Target, a nucleotidyltransferase domain protein from Leptospira: MSVIVFPKRDPFGGMSREELMEKIRFSIRDKAIQAYLFGSIARNEEHAYSDVDLILILNTKVPFLNRPELFPELLALPVELNLFVYTPQEWEKVRNQSKYPGFWKSVFEDMIPLIKNLS

Starting nanobody, numbered sequentially like the target: EVQLLESGGGLVQPGGSLRLSCAASGRFDADLSRAWFRQAPGKERELVSEIFVGGGTYYADSVKGRFTISRDNSKNTLYLQMNSLKPEDTAVYYCNAFAFRGSELDDYWGQGTLVTVSS

Predicted starting complex, target first:
Amino acid sequence: MSVIVFPKRDPFGGMSREELMEKIRFSIRDKAIQAYLFGSIARNEEHAYSDVDLILILNTKVPFLNRPELFPELLALPVELNLFVYTPQEWEKVRNQSKYPGFWKSVFEDMIPLIKNLS
Amino acid sequence: EVQLLESGGGLVQPGGSLRLSCAASGRFDADLSRAWFRQAPGKERELVSEIFVGGGTYYADSVKGRFTISRDNSKNTLYLQMNSLKPEDTAVYYCNAFAFRGSELDDYWGQGTLVTVSS
């Protein structure tokens, strides 16, 4: 792990946590079936260089590595964004990975739904 | 078609070391993770170590501090350095990739390589 030494930095891009979450919800409202925040921000353990880690679930035939381009408004946010876009079928396979101790299990334990009426 | 081929297993005395390799015969469209699992006779397969896209790693408590996972992307090869081996490390070790081939996200498994730790 590298130590990053910079002037004080805001992982929310100058917004409040709630304001950022609302911008994210607005940007995905007609595209995503489900959405989750995970990682340090979901755990309230963020620091100056924390990423906004997002999982989006939607139906698409776009190849996995190209899917972030479906969300230009998200990519334009003034935050460090890690965006993972799955189809529902792929998401079920990722869920099966969480049965093992490790990364995916911790993701499923910590993640927070952003679209409340769908979770 | 991608095949995962393990090598480096064998018979070793307690306290010894082995280095396992897993070469992939082609490239996945996107890797999400690579991992080592093991299965001792009469036991369920268990996750030993995992390395994620982006470099994060996981180790089972039973191997932490003794085993090191790494990958060489130029050779498309996953490694497991196993030090301070114990009789309870005796198992068939399997290479795993959780990855896309085309539009399909799935687990891909090698054939396994036997590690025997015995005096």

All structures here are computed, and every gain, loss or neutral effect is a prediction rather than a measurement.

## Variant 1

In the binder's CDR3, F98 lies against target K93, V94 and Q97, and F100 against target F64 and E90. What happens with F98N and F100R?

Result: Predicted binding is greatly reduced, and the nanobody has no reliable placement. A small amide and a flexible cation probably cannot replace the packing of two flat rings.

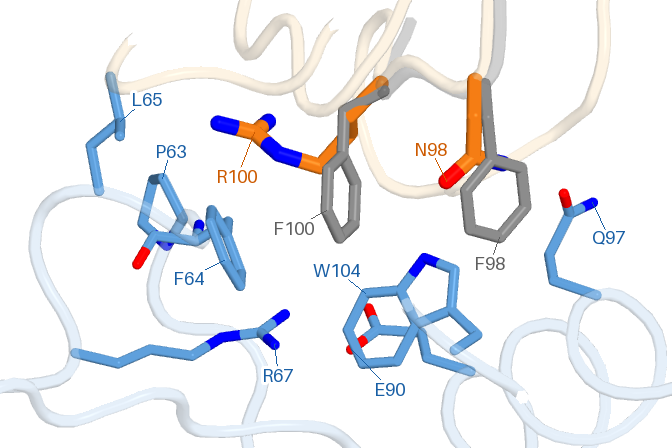
F98N and F100R on the earlier pose near target F64, E90 and Q97, with old side chains gray, new ones orange and target residues blue. Each close-up shows one of several predicted models, with close polar atoms joined by dashes; some don't hold up in repeat predictions, and the text doesn't count them.

## Variant 2

Binder Y58, in CDR2, rests on target loop residues P101 and G102, while F100 meets target F64 and E90. How do Y58I and F100L fare?

Result: The variant underperforms badly in silico, with no dependable pose. Both replacements are hydrophobic, so ring shape may matter more than hydrophobicity alone. The starting design remains the best so far.

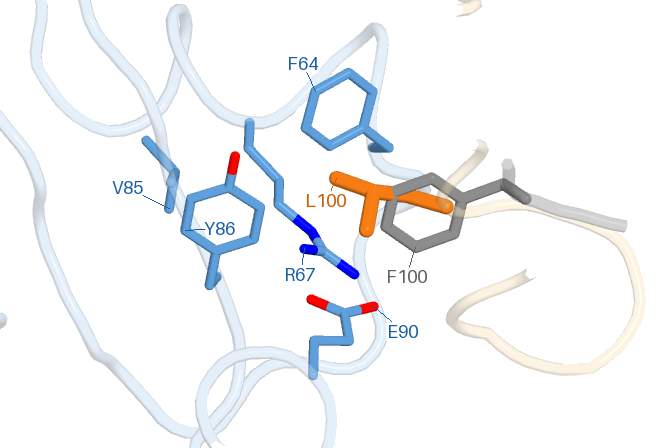
F100L beside target F64, Y86 and E90.

## Variant 3

Binder E50, in CDR2, grazes target F103, and E104, in CDR3, forms a salt bridge with target K93. What do E50D and E104G do?

Result: The predicted effect is strongly negative, leaving the binding mode uncertain. Glycine cannot form the salt bridge, a plausible cost, though the shorter acid at 50 may contribute.

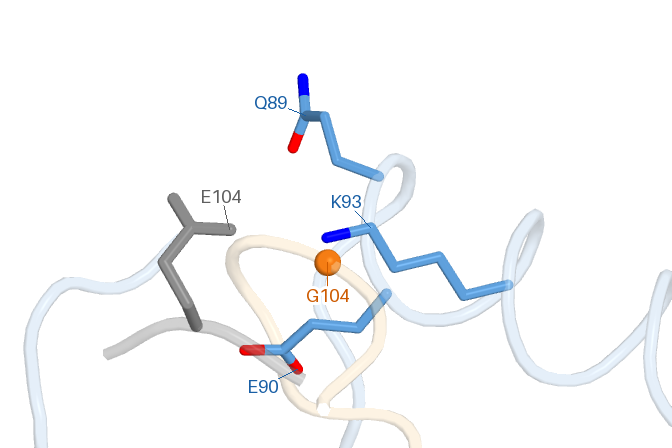
E104G on the earlier pose, near target E90 and K93.

## Variant 4

Binder F52, in CDR2, packs against target F103, and F98 against target K93, V94 and Q97. What follows from F52L and F98W?

Result: The modelled interface deteriorates sharply, and no clear pose emerges. Tryptophan may be too bulky against the target helix, or leucine may match target F103 less well than a ring does.

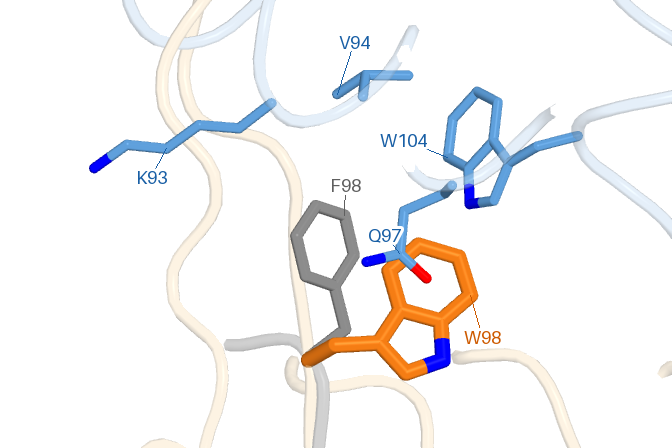
F98W on the earlier pose, near target K93, V94, Q97 and W104.

## Variant 5

Binder F100 contacts target F64 and E90, and E104 pairs with target K93. How does the design respond to F100L with E104S?

Result: Predicted binding drops steeply, without a trustworthy placement. CDR3 gives up both a ring and a charge pair, and either loss could be responsible.

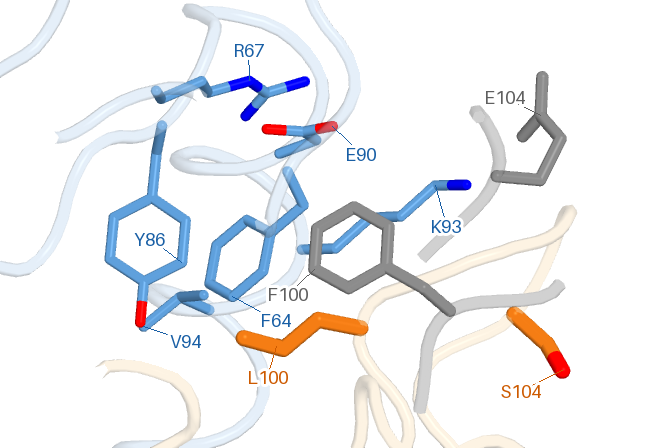
F100L and E104S near target F64, E90 and K93.

## Variant 6

Binder F52 touches target F103, while F98 covers target K93, V94 and Q97. What is the effect of F52R and F98I?

Result: This pair heavily underperforms in silico and cannot be positioned with confidence. Arginine puts a full charge beside a nonpolar ring, and branched isoleucine probably covers less of the helix than phenylalanine.

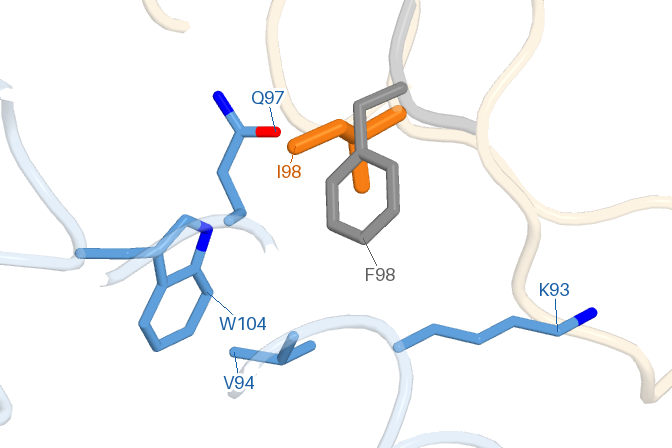
F98I beside target K93, V94, Q97 and W104.

## Variant 7

In the binder's CDR3, F98 leans on target K93, V94 and Q97, whereas D106 only brushes K93. What comes of F98V and D106Q?

Result: The predicted effect is negative and large, and the pose is unresolved. Valine likely leaves a gap, and glutamine removes a negative charge near the target lysine.

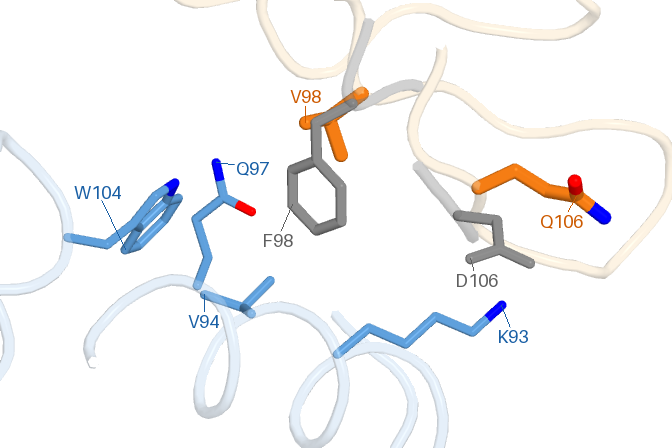
F98V and D106Q near target K93, V94 and Q97.

## Variant 8

Binder Y58 sits on target P101 and G102, and F100 on target F64 and E90. How does Y58F perform together with F100L?

Result: Predicted binding is much reduced, with no settled pose. Position 58 loses only a hydroxyl, so suspicion falls on F100L, now common to three poor variants, although it is never tested alone.

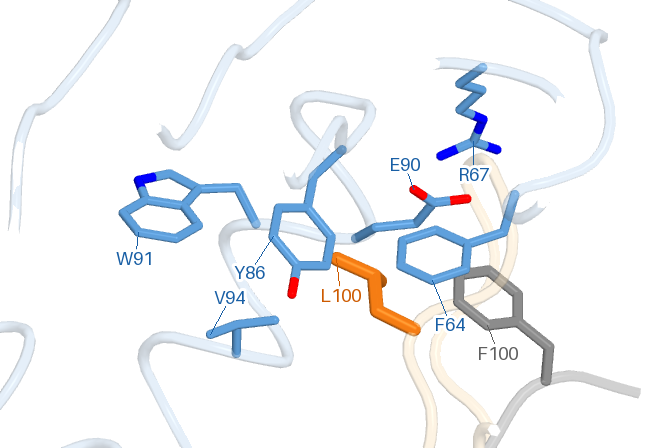
F100L on the earlier pose, near target F64, Y86 and E90.

## Variant 9

Binder F98 meets target K93, V94 and Q97, and F100 meets target F64 and E90. What if they are mutated to F98D and F100Q?

Result: The modelled interface deteriorates severely, and the nanobody's position is in doubt. Aspartate could in principle pair with K93, and glutamine with E90, but these possibilities apparently do not repay the lost packing.

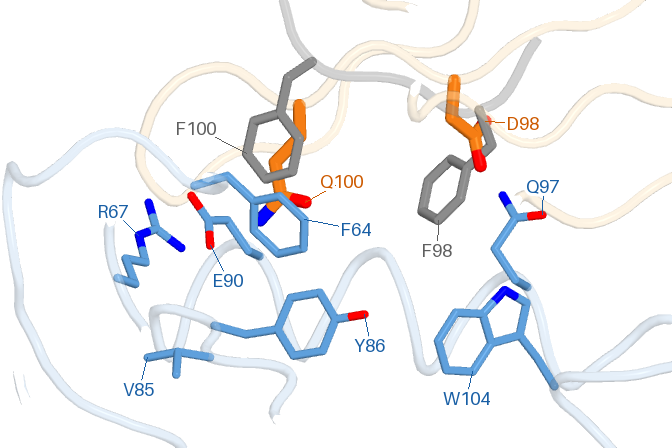
F98D and F100Q on the earlier pose, near target F64, E90 and Q97.

## Variant 10

Binder E50 lightly touches target F103, and S103, in CDR3, lightly touches target E90. What do E50S and S103W bring?

Result: The variant underperforms by a wide margin in silico and lacks a credible pose. Such faint contacts do not explain the loss. Tryptophan may crowd the interface, or the glutamate may matter more than it appears.

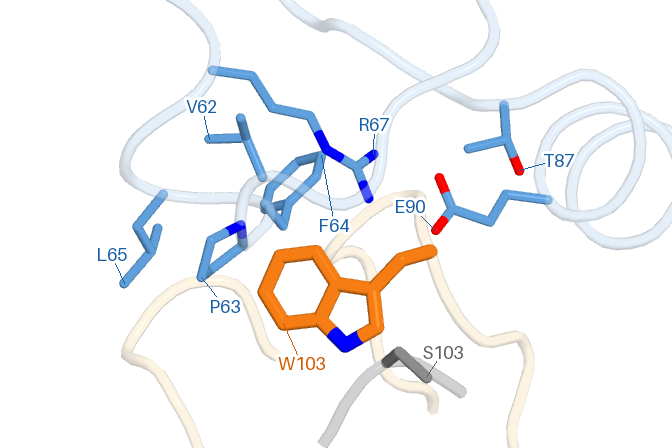
S103W on the earlier pose, near target F64, R67 and E90.

## Variant 11

Binder F98 packs against target K93, V94 and Q97. L105, also in CDR3, lies on target E90 and makes a backbone hydrogen bond to K93. How do F98I and L105Q fare?

Result: Predicted binding falls markedly, and no placement is convincing. Glutamine could keep a backbone bond, so weaker nonpolar packing at one or both positions is the likelier cause.

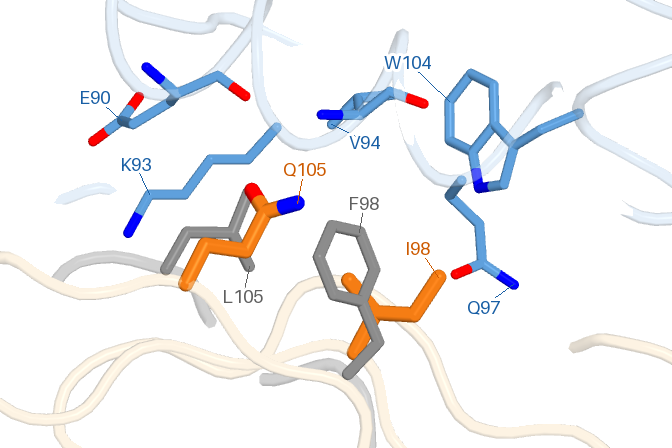
F98I and L105Q near target E90, K93 and V94.

## Variant 12

Binder E50 skims target F103, while L105 packs against target E90 and has a backbone hydrogen bond to K93. What happens with E50K and L105F?

Result: The predicted effect is sharply negative, with no reliable pose. The charge reversal at 50 may be unsuitable, or phenylalanine may not fit the space that leucine fills.

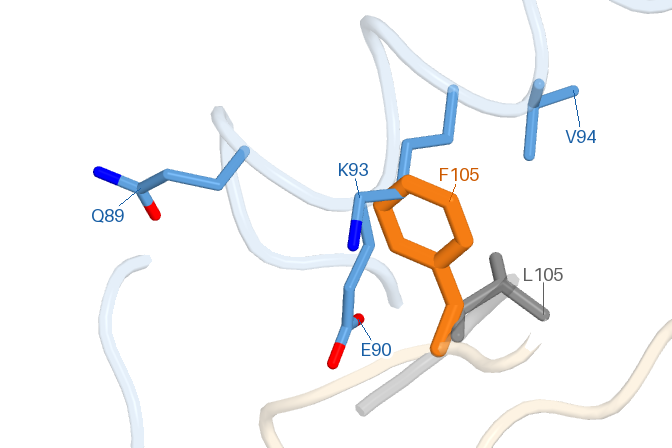
L105F on the earlier pose, near target E90, K93 and V94.

## Variant 13

In the binder's CDR3, F100 touches target F64 and E90, and D107 hydrogen bonds to target Q97. What do F100I and D107G do?

Result: The modelled interface deteriorates greatly, and the binding mode is unclear. Losing the ring and the hydrogen bond probably both hurt, and glycine may loosen the loop. The starting design is still the best so far.

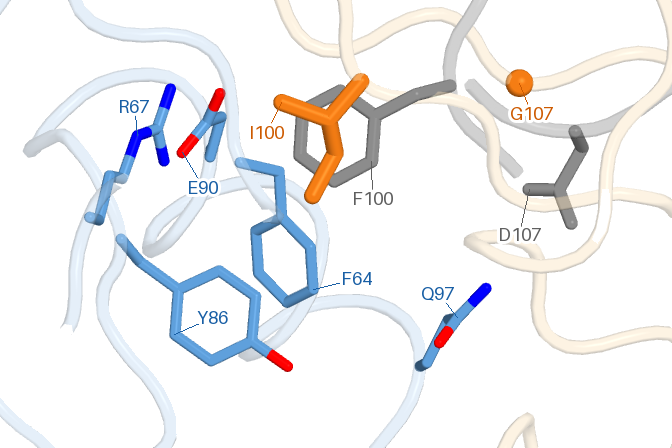
F100I and D107G near target F64, E90 and Q97.

## Variant 14

Binder F52 rests against target F103, and F100 against target F64 and E90. How does the design respond to F52H and F100Y?

Result: Predicted binding is improved, and this becomes the best design so far. Binder H52 still packs on F103, while binder Y100 keeps both contacts and adds a hydrogen bond to E90. Binder E50 also gains a hydrogen bond to the backbone of target F103. Retaining flat rings while adding polar groups likely helps, since a tyrosine hydroxyl suits a nearby carboxylate, but neither mutation is isolated.

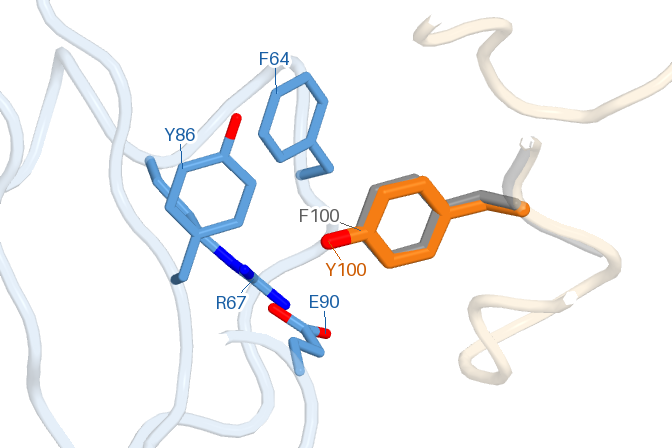
F100Y beside target F64, R67, Y86 and E90.

## Variant 15

With H52 and Y100 in place, binder Y58 lies on target P101 and G102, and D107 hydrogen bonds to target Q97. What follows from Y58E and D107Y?

Result: The variant falls far below the best design so far in silico, with no dependable placement. Glutamate lacks a flat face to lay on proline, and tyrosine may be too long to reproduce the aspartate's bond.

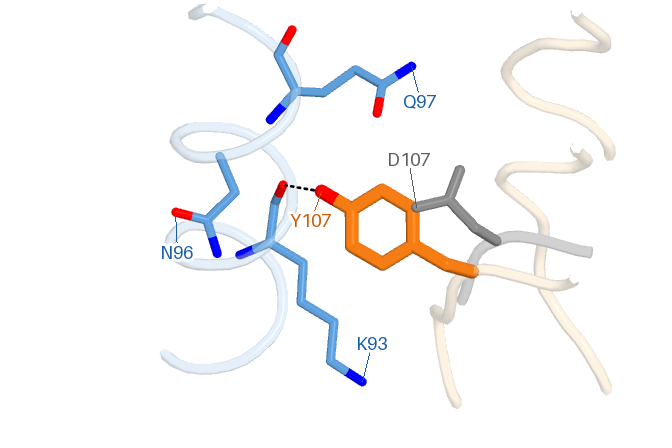
D107Y near target K93, N96 and Q97.

## Variant 16

Binder A30, in CDR1, touches target L65, while G54, in CDR2, has no consistent target contact. What is the effect of A30F and G54T?

Result: The modelled interface improves, and both mutations join the best design so far. Binder F30 reaches target F64 as well as L65, and T54 packs against target F84. Binder L32 gains contacts with target F84 and W104, and S33 hydrogen bonds to that tryptophan. Larger side chains probably cover more of this hydrophobic surface, though the credit cannot be divided between them.

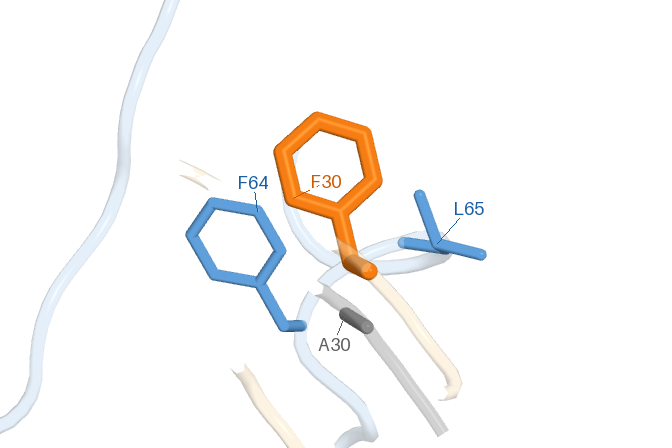
A30F beside target F64 and L65.

## Variant 17

Binder S33, in CDR1, now hydrogen bonds to target W104, and G102, in CDR3, makes no lasting contact. What comes of S33T and G102N?

Result: The predicted effect is positive, making this the best design so far. Binder T33 packs against target W104 in place of the hydrogen bond, and N102 still has no steady partner. Binder T54 adds a contact with target N82 and L105 with target K93, while E50 loses a hydrogen bond to target W104. Threonine's extra methyl may suit the indole ring, but an indirect effect of N102 on the loop is also possible.

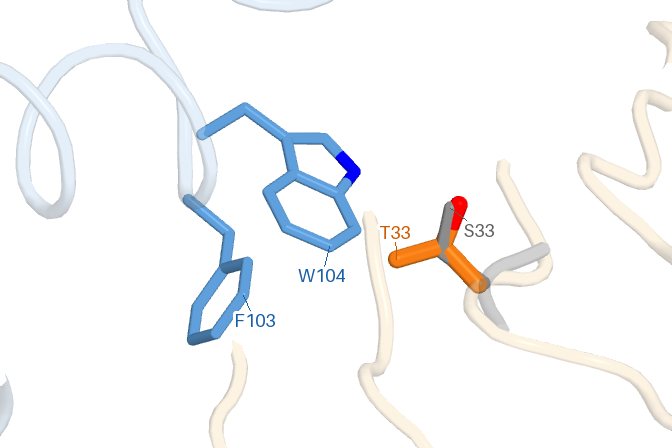
S33T beside target F103 and W104.

## Variant 18

Binder L32, in CDR1, now packs against target F84 and Y86, and D107 hydrogen bonds to target Q97. How do L32I and D107N fare?

Result: Predicted binding is essentially unchanged, and neither mutation is kept. Binder I32 contacts target F64 and W104 instead, while N107 only grazes Q97. Binder L105 gains target Y86, but F98 loses target W104 and D106 loses a salt bridge with target K93. The gains and losses may roughly cancel.

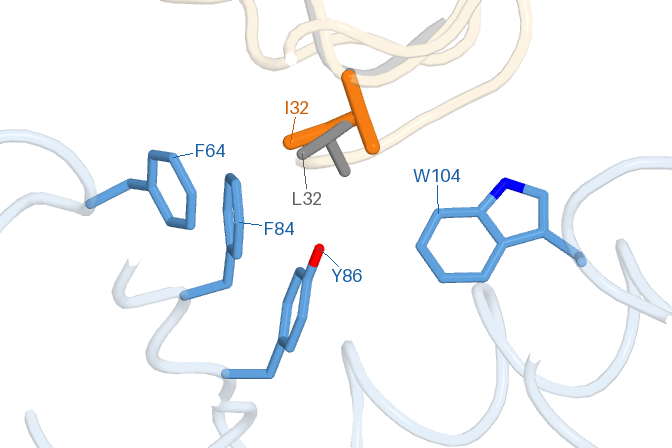
L32I among target F64, F84, Y86 and W104.

## What the predictions favor

The best design overall is variant 17, carrying A30F, S33T, F52H, G54T, F100Y and G102N. It far outperforms the starting design in silico, and its interface is predicted with confidence.

Final sequence: EVQLLESGGGLVQPGGSLRLSCAASGRFDFDLTRAWFRQAPGKERELVSEIHVTGGTYYADSVKGRFTISRDNSKNTLYLQMNSLKPEDTAVYYCNAFAYRNSELDDYWGQGTLVTVSS

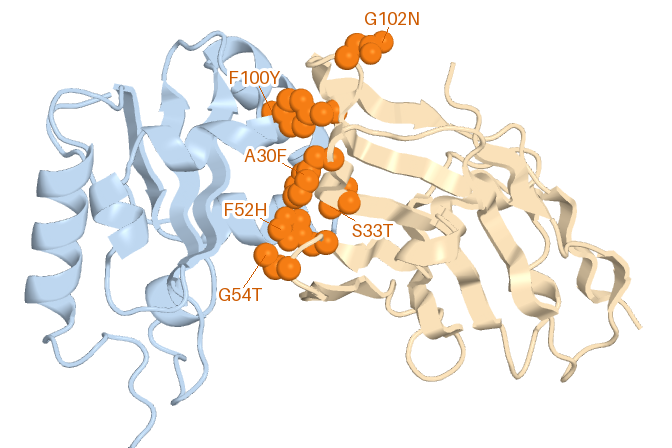
The final complex, with the target pale blue, the binder pale orange and side chains that differ from the start as orange spheres.

The predictions favor rings at binder 98 and 100: phenylalanine against target K93, V94, Q97 and W104, and tyrosine against target F64 and E90, where it can also hydrogen bond. Rings likewise suit binder 52, beside target F84, F103 and W104, and binder 58, over target P101 and G102.

The target's hydrophobic surface of F64, L65, F84, Y86 and W104 appears to reward fuller coverage, supplied by binder F30, L32, T33, V53 and T54. Binder framework residues F37 and L47 pack against target Y100.

The favored polar contacts come from acids: binder E104 and D106 with target K93, D107 with target Q97, and E50 with the backbone of target F103. Binder L105 adds packing against target E90 and K93.

The predictions argue against non-aromatic residues at binder 52, 58, 98 and 100, against replacing E50 or E104, and against extra bulk at 98, 103, 105 or 107. Because every variant changes two residues, these cautions rest on pairs, and some individual mutations may be harmless.